A phenylalanine in one of the target's helices lies at the heart of this binding site, with a lysine just before it in the chain and a proline and a leucine a turn further on. The target is a HigA family addiction module antidote protein from the endosymbiont GvMRE of Glomus versiforme, and the binder is a nanobody. All structures and binding effects described here, however plausible, are computed predictions rather than measurements.

Target sequence: MTQAKFPPVHPGKTVWRKFFEPLNLDTEQAANALKIPPYQFQDLVDGKSKIDLEMAYRLGRYFQIEPEMFLNLQQRYDFEVWKDRQESVVKRQVKPRSEIGKRQIQP

Starting nanobody: QVQLQESGGGLVQAGGSLRLSCAASGSISKSSLWTWYRQAPGKQREWVATMAADTSPLYASSVEGRFTLSRDNAKNTVYLQMNSLKPEDTAVYYCNLLTKTGPYWGQGTQVTVSS

Predicted structure:
């Protein structure tokens, strides 16, 4: 049976589901709370934009949470997306130091 | 109107555990966000952990893996289980409840971790 691999959750979805949706704020109210245009907040929730430094600071100030927490959500996402695409390529190209120089034994 | 009461603070040796409670009196909307903050003497208030109804908690990196935030909706209470405590965890811990009508703050409970 084929195993479904679930994509990483975009940090904009995480922010929406863990912070704004539980407060029963709609996207326009959330954008107003962050002092940004509604389209900008909607883009974040839709996964069309990332949590950059300015967005992390706005979120951190509003919720009184270190901005780094929000940057870490973005970093974890970026890593998982990259890993899904490139991990096997890098593993083939770069060997762990303990494997460098080992002789291959032929029959 | 909501009033918050923290409890469970005290003196504990490094490596020990404490469980903080924050009980809310009055009507609480399901649309609410529970947060723990802490403040050590001479320092700015620091975020510790946050959760909403029916979502998994988020933690500050300094406490992740050691602290667990949970809730009992029947009692309108959240808990902060603090394990592997360090002297750096010494602070007054404050409970915060954020709703549409505004934030509510408890009075704080002192946690002191001796070496």
């Amino acid at each position: 049976m084929t195993q479904a691999k679930f994509p990483p959750v975009h940090p904009g979805k995480t922010v929406w589901r863990k912070f704004f949706e539980p407060l029963n704020l709609d996207t326009e109210q959330a954008a107003n709370a962050l002092k940004i245009p509604p389209y900008q907040f909607q883009d974040l929730v839709d996964g069309k934009s990332k949590i950059d430094l300015e967005m992390a600071y706005r979120l951190g100030r509003y919720f009184q949470i270190e901005p780094e927490m929000f940057l870490n959500l973005q970093q974890r996402y970026d890593f998982e997306v990259w890993k899904d695409r490139q991990e096997s390529v890098v593993k083939r190209q770069v060997k762990p130091r303990s494997e460098i120089g080992k002789r291959q034994i032929q029959p | 109107q909501v009033q918050l009461q923290e409890s469970g603070g005290g003196l504990v040796q490094a490596g020990g555990s404490l469980r903080l409670s924050c009980a809310a009196s009055g009507s609480i909307s399901k649309s609410s966000l529970w947060t723990w903050y802490r403040q050590a003497p001479g320092k700015q208030r620091e975020w510790v952990a946050t959760m909403a109804a029916d979502t998994s908690p988020l933690y500050a990196s300094s406490v992740e893996g050691r602290f667990t935030l949970s809730r009992d909706n029947a009692k309108n209470t959240v808990y902060l289980q603090m394990n592997s405590l360090k002297p750096e965890d010494t602070a007054v811990y404050y409970c915060n409840l954020l709703t549409k009508t505004g934030p509510y703050w408890g009075q704080g409970t002192q946690v002191t971790v001796s070496s």

Residues are numbered sequentially along each chain, not by an antibody scheme. The site includes the target's Lys18, Phe19, Pro22 and Leu23, along with a second stretch from Phe63 to Arg76. The nanobody meets it with its framework and its three binding loops, CDR1, CDR2 and CDR3. Each variant carries one swap in the nanobody and is compared with the parent sequence, the best design up to that point. A swap is carried forward only if it improves on the parent.

## Methionine at 98

What does L98M do in CDR3? The variant ranks about the same, so the parent sequence stays. The binder's Leu98 rests against the target's Leu23, whereas methionine lies against the target's Phe63. The binder's Lys100 also loses its hydrogen bond to the backbone of the target's Asn24. One hydrophobic contact seems to be traded for another, with no net gain.

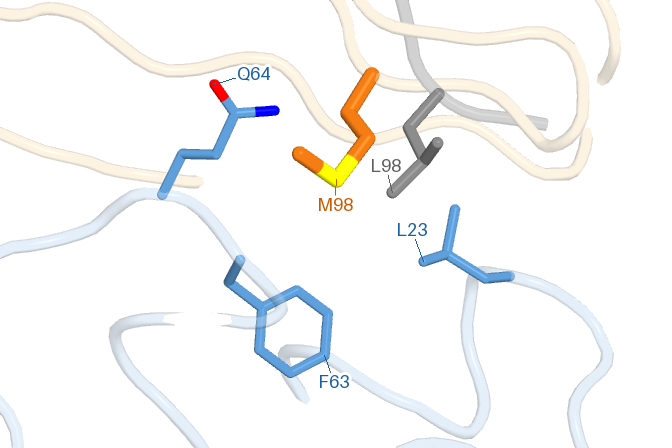
L98M, with the old side chain in gray, the new one in orange and the target's Leu23, Phe63 and Gln64 in blue. Throughout, dashed lines are the polar contacts of just the one model drawn; the text counts only contacts that most of the models share.

## Valine at 55

How does T55V fare in CDR2? It is expected to be a weaker binder. The binder's Thr55 only grazes the target's Arg17 and Lys18, and the variant cannot be placed on the target with confidence. Valine has threonine's shape but lacks its hydroxyl, so a polar group may matter at this charged edge.

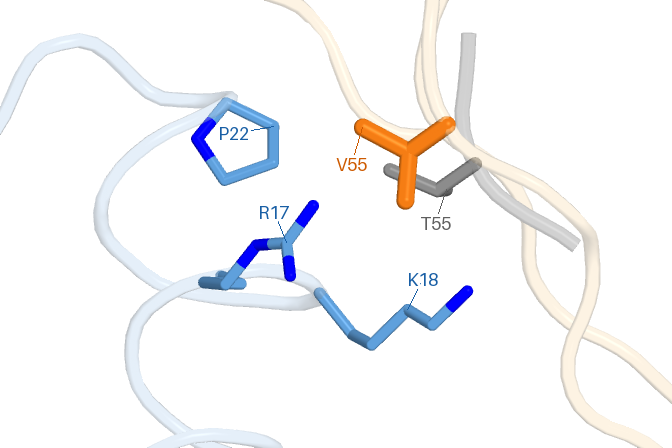
T55V beside the target's Arg17, Lys18 and Pro22.

## Isoleucine at 33

What follows from L33I in CDR1? The variant ranks far worse. The binder's Leu33 nestles among the target's Phe19, Leu23 and Phe63, and with isoleucine no reliable complex emerges. The two side chains are equally large and similarly greasy, but isoleucine branches next to the backbone. This patch probably demands a particular shape as well as hydrophobicity.

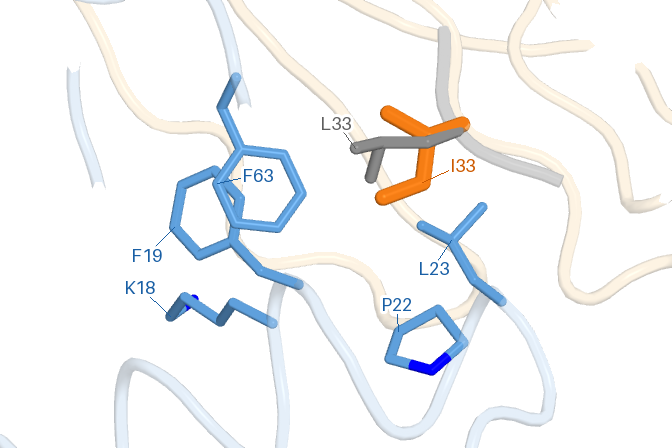
The L33I variant laid onto the parent's pose, with the target's Lys18, Phe19, Pro22, Leu23 and Phe63.

## Tyrosine at 50

What is the effect of T50Y in CDR2? Predicted binding is much weaker. The binder's Thr50 makes only glancing contact with the target's Phe19 and Ile65, and the tyrosine variant has no dependable pose. A light contact need not mean spare room, and the ring may be too bulky for the gap.

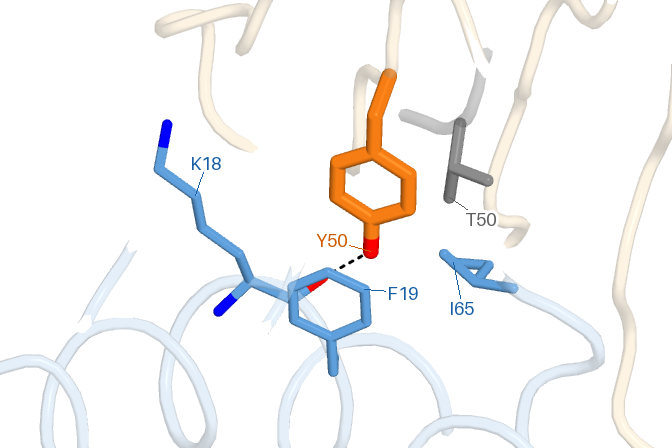
T50Y near the target's Lys18, Phe19 and Ile65.

## Threonine at 58

Where does L58T, in CDR2, leave the design? It underperforms in silico. The binder's Leu58 leans on the target's Lys18, Phe19 and Met69, while the variant's placement is uncertain. Threonine is shorter and more polar, so it likely covers this largely nonpolar surface less well.

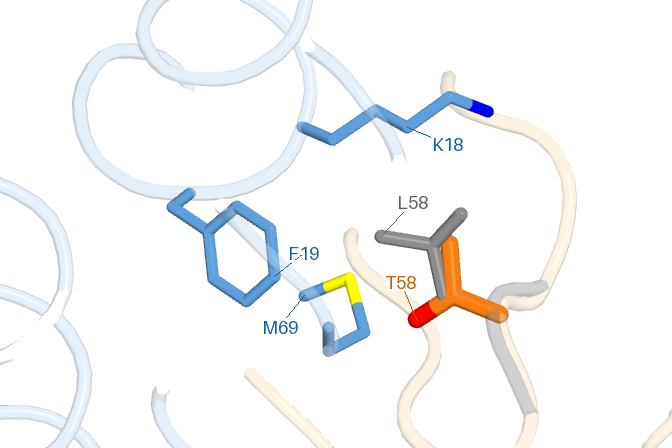
The L58T variant overlaid on the parent's pose, with the target's Lys18, Phe19 and Met69.

## Glycine at 56

What happens with S56G in CDR2? It is expected to be a far weaker binder. The binder's Ser56 hydrogen-bonds to the target's Lys18 through both its backbone and its side chain. Glycine removes the hydroxyl and makes the loop more flexible, and either change could explain why the variant finds no convincing pose.

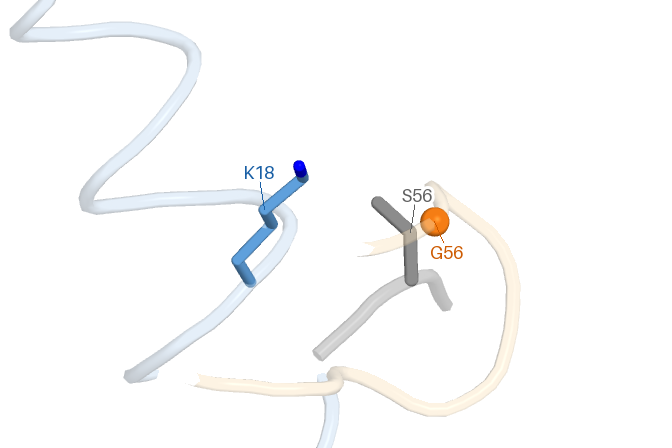
S56G next to the target's Lys18.

## Glutamate at 56

How does S56E compare with the parent sequence? It ranks worse. Glutamate could in principle form a salt bridge with the target's Lys18, but no trustworthy structure supports one. The longer side chain may overshoot the spot where serine makes its hydrogen bonds.

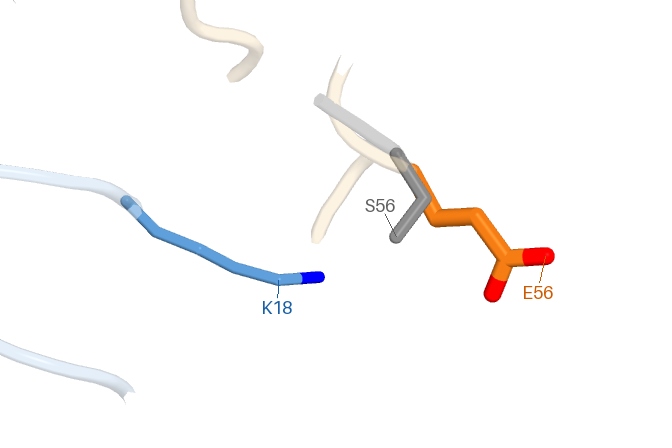
S56E with the target's Lys18.

## Aspartate at 55

What does T55D bring to CDR2? The variant is predicted to bind more weakly, and its pose is unresolved. An acid looks well matched to the target's Arg17 and Lys18, which the binder's threonine just brushes. Since valine also loses ground here, the loop may rely on threonine's combination of branching and a hydroxyl, though the sparse contacts cannot settle this.

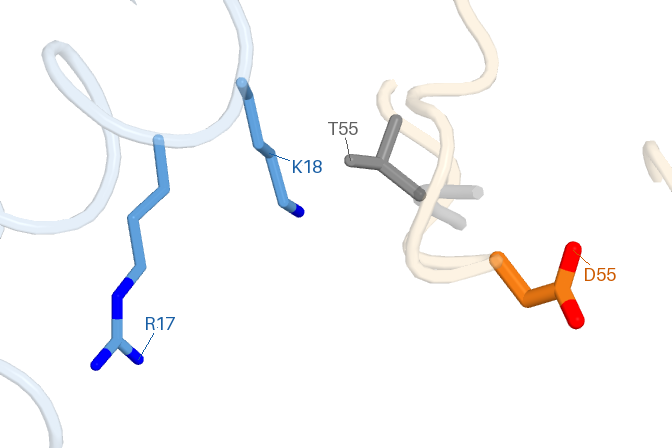
T55D beside the target's Arg17 and Lys18.

## Histidine at 30

Does K30H in CDR1 change the ranking? Yes, the variant ranks worse. The binder's Lys30 has only a marginal contact with the target's Pro22, and the histidine version yields no firm model of the complex. The contacts do not explain the drop.

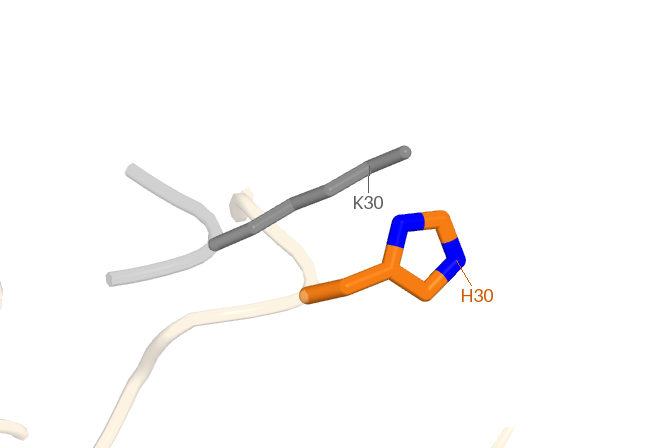
K30H, with no target residue close enough to be drawn.

## Arginine at 31

What comes of S31R in CDR1? It is expected to be a weaker binder. The binder's Ser31 sits against the target's Leu23, and with arginine the nanobody's position becomes uncertain. A flexible, positively charged side chain is probably a poor partner for that leucine.

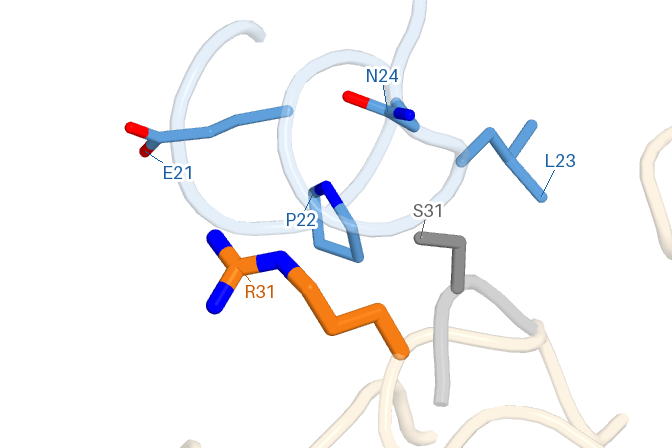
The S31R variant laid onto the parent's pose, with the target's Glu21, Pro22, Leu23 and Asn24.

## Arginine at 98

How does the design respond to L98R in CDR3? It underperforms in silico, with no well-defined binding mode. Leucine and methionine at this position each find a hydrophobic partner on the target, Leu23 and Phe63 respectively. Arginine would bring a charge into the same surroundings, where giving up its water is likely costly.

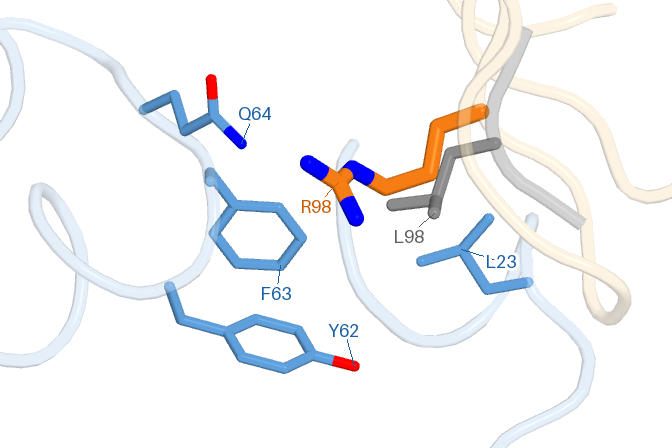
L98R among the target's Leu23, Tyr62, Phe63 and Gln64.

## Leucine at 56

What is the result of S56L in CDR2? The variant ranks far worse, and its modelled pose is unreliable. Leucine's side chain cannot replace serine's hydrogen bond to the target's Lys18. Its bulk might also push the loop away and disturb the backbone hydrogen bond.

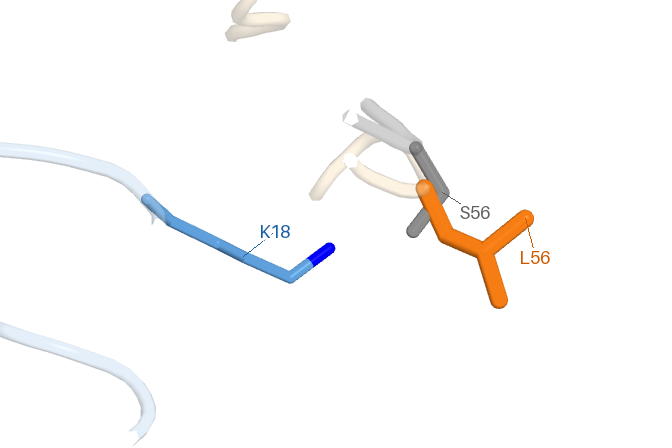
S56L alongside the target's Lys18.

## Lysine at 56

And what of S56K? Binding is predicted to be weaker. The swap replaces serine's hydroxyl with a long, positive side chain next to the target's Lys18, and no clear pose results. Repulsion may contribute, but glutamate also does worse here, so losing serine's close fit is the more general explanation.

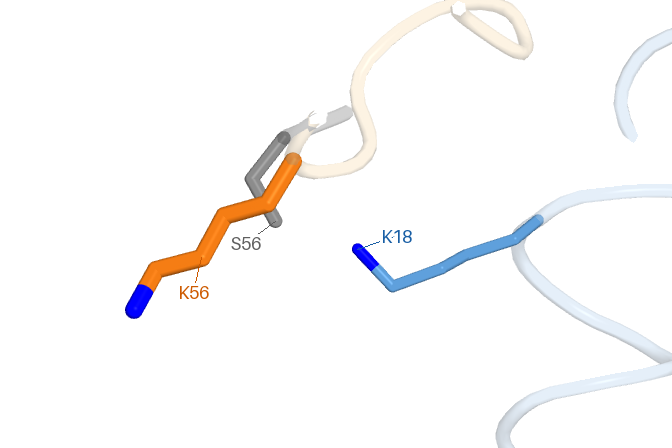
The S56K variant overlaid on the parent's pose, with the target's Lys18.

## Tryptophan at 32

How does S32W play out in CDR1? It ranks worse than the parent sequence. The backbone of the binder's Ser32 hydrogen-bonds to the backbone of the target's Pro22. Tryptophan keeps the same backbone atoms, yet the variant does not dock convincingly. Its large ring may hinder the close approach that this bond requires.

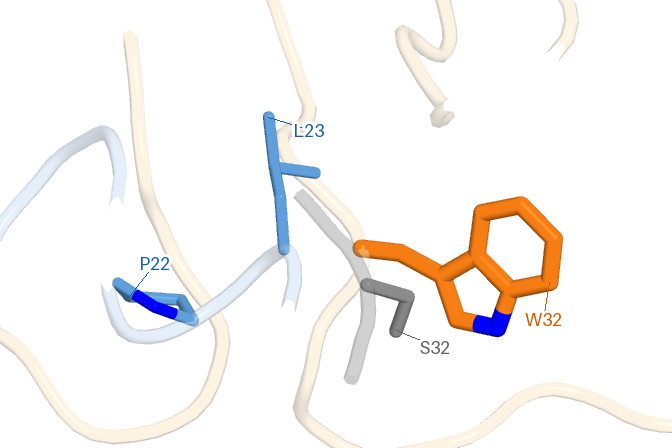
S32W near the target's Pro22 and Leu23.

## Methionine at 58

What difference does L58M make in CDR2? The variant is predicted to bind more tightly and becomes the parent sequence. Methionine keeps leucine's contacts with the target's Lys18, Phe19 and Met69 and extends to Thr14 and Leu73. Its longer, unbranched side chain appears to reach further along the surface. Together with the setback from threonine, this suggests that the position rewards nonpolar reach.

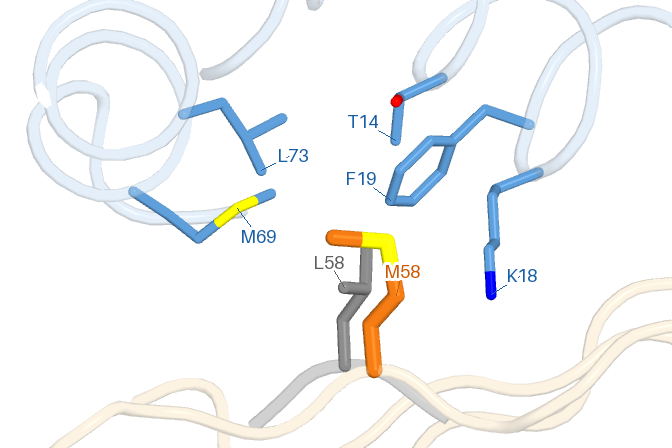
L58M among the target's Thr14, Lys18, Phe19, Met69 and Leu73.

## Arginine at 56

How does S56R fare on the parent that now carries Met58? It is expected to be a much weaker binder, and no pose can be trusted. Arginine brings bulk and a like charge to where serine hydrogen-bonds with the target's Lys18. Smaller, hydrophobic, acidic and basic replacements all fall short, which points to a need for serine's compact hydroxyl.

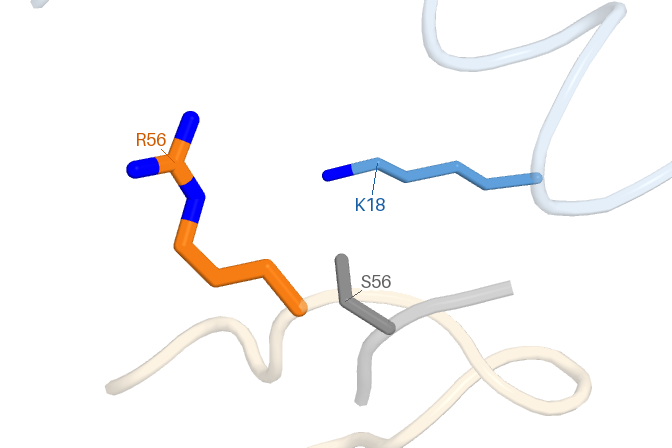
S56R next to the target's Lys18.

## Tyrosine at 31

What does S31Y do in CDR1? It outperforms the parent in silico and is carried forward with Met58. The binder's Tyr31 retains serine's contact with the target's Leu23 and also lies against Asn24. Arginine is large too and does worse here, so the benefit probably comes from a flat, uncharged ring more than from size alone.

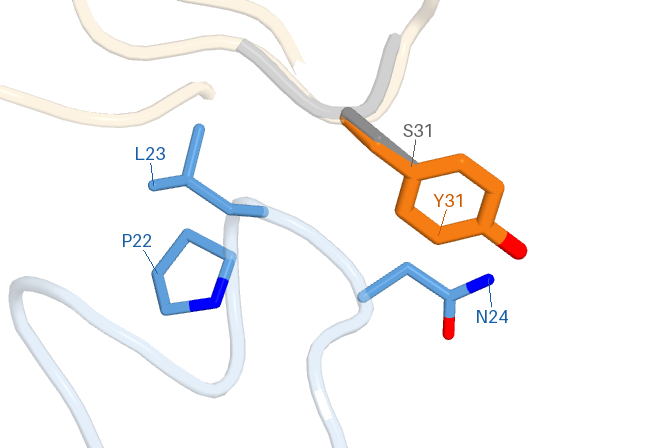
S31Y with the target's Pro22, Leu23 and Asn24.

## Serine at 33

What is the outcome of L33S in CDR1? Predicted binding is far weaker. In the current parent, the binder's Leu33 presses against the target's Phe19, Pro22 and Leu23, while the serine variant has no secure placement. A small polar side chain would leave that patch poorly filled. With isoleucine also costly, both leucine's volume and its shape seem to count.

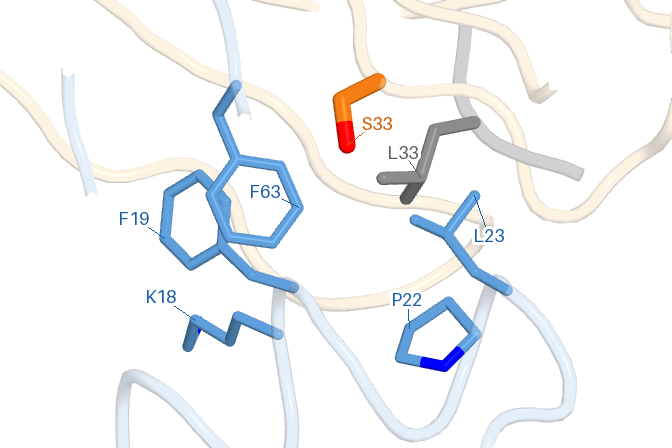
The L33S variant laid onto the parent's pose, with the target's Lys18, Phe19, Pro22, Leu23 and Phe63.

## Serine at 103

How does P103S in CDR3 compare? The variant ranks better, and the swap is kept. Neither proline nor serine makes a lasting contact with the target, so the contacts do not account for the gain. Removing proline's backbone constraint might let the loop settle more comfortably, but that is conjecture.

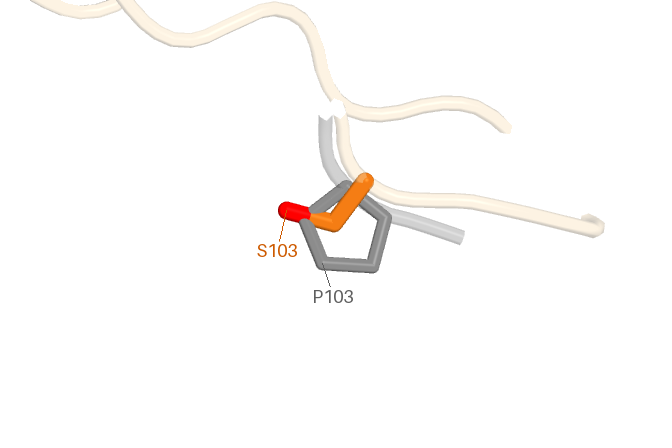
P103S, with no target residue near enough to be shown.

## What the target wants

The best design combines L58M, S31Y and P103S. It ranks far better than the starting nanobody, and its interface is predicted with confidence.

Final nanobody: QVQLQESGGGLVQAGGSLRLSCAASGSISKYSLWTWYRQAPGKQREWVATMAADTSPMYASSVEGRFTLSRDNAKNTVYLQMNSLKPEDTAVYYCNLLTKTGSYWGQGTQVTVSS

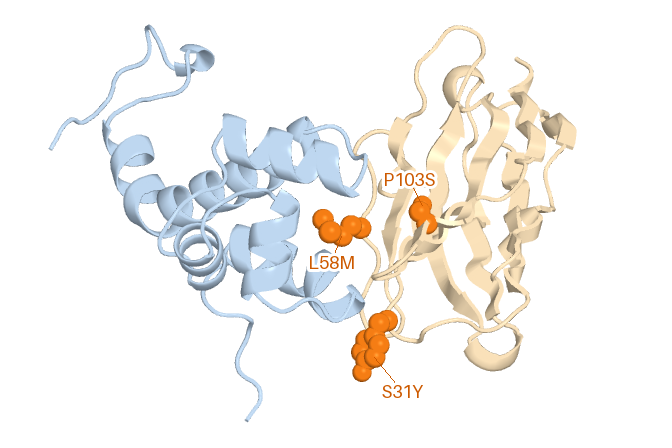
The whole final complex, with the target in pale blue, the binder in pale orange and the side chains that differ from the start as orange spheres.

The predictions favor well-fitted hydrophobic side chains around the target's Phe19 and Leu23. On the binder, that means leucine at 33, methionine at 58 to reach Thr14 and Leu73, and tyrosine at 31 to cover Leu23 and Asn24. Position 98, facing Leu23 and Phe63, does about equally well with leucine or methionine.

They also favor small residues where the chains come close. The binder's Ser56 hydrogen-bonds to the target's Lys18, its Ser32 pairs with the backbone of Pro22, and its Thr50 rests on Phe19 in the final design. Away from steady contact, the binder's Lys30 and Thr55 are best retained on present evidence, and serine is preferred to proline at 103.

The framework supplies much of the remaining modelled interface, although no swap tests it. The binder's Tyr37 and Arg45 hydrogen-bond to the target's Phe63 and Gln64 stretch, its Trp47 lies on Ile65 and Met69, and its Glu64 forms a salt bridge with Arg76.

The predictions argue against arginine at binder positions 31 and 98, large rings at 32 and 50, isoleucine at 33, and short polar side chains at 33 and 58. They disfavor every replacement tried for Ser56, and they give no support for placing an acid at 55 or 56 simply because the target's Arg17 and Lys18 are nearby.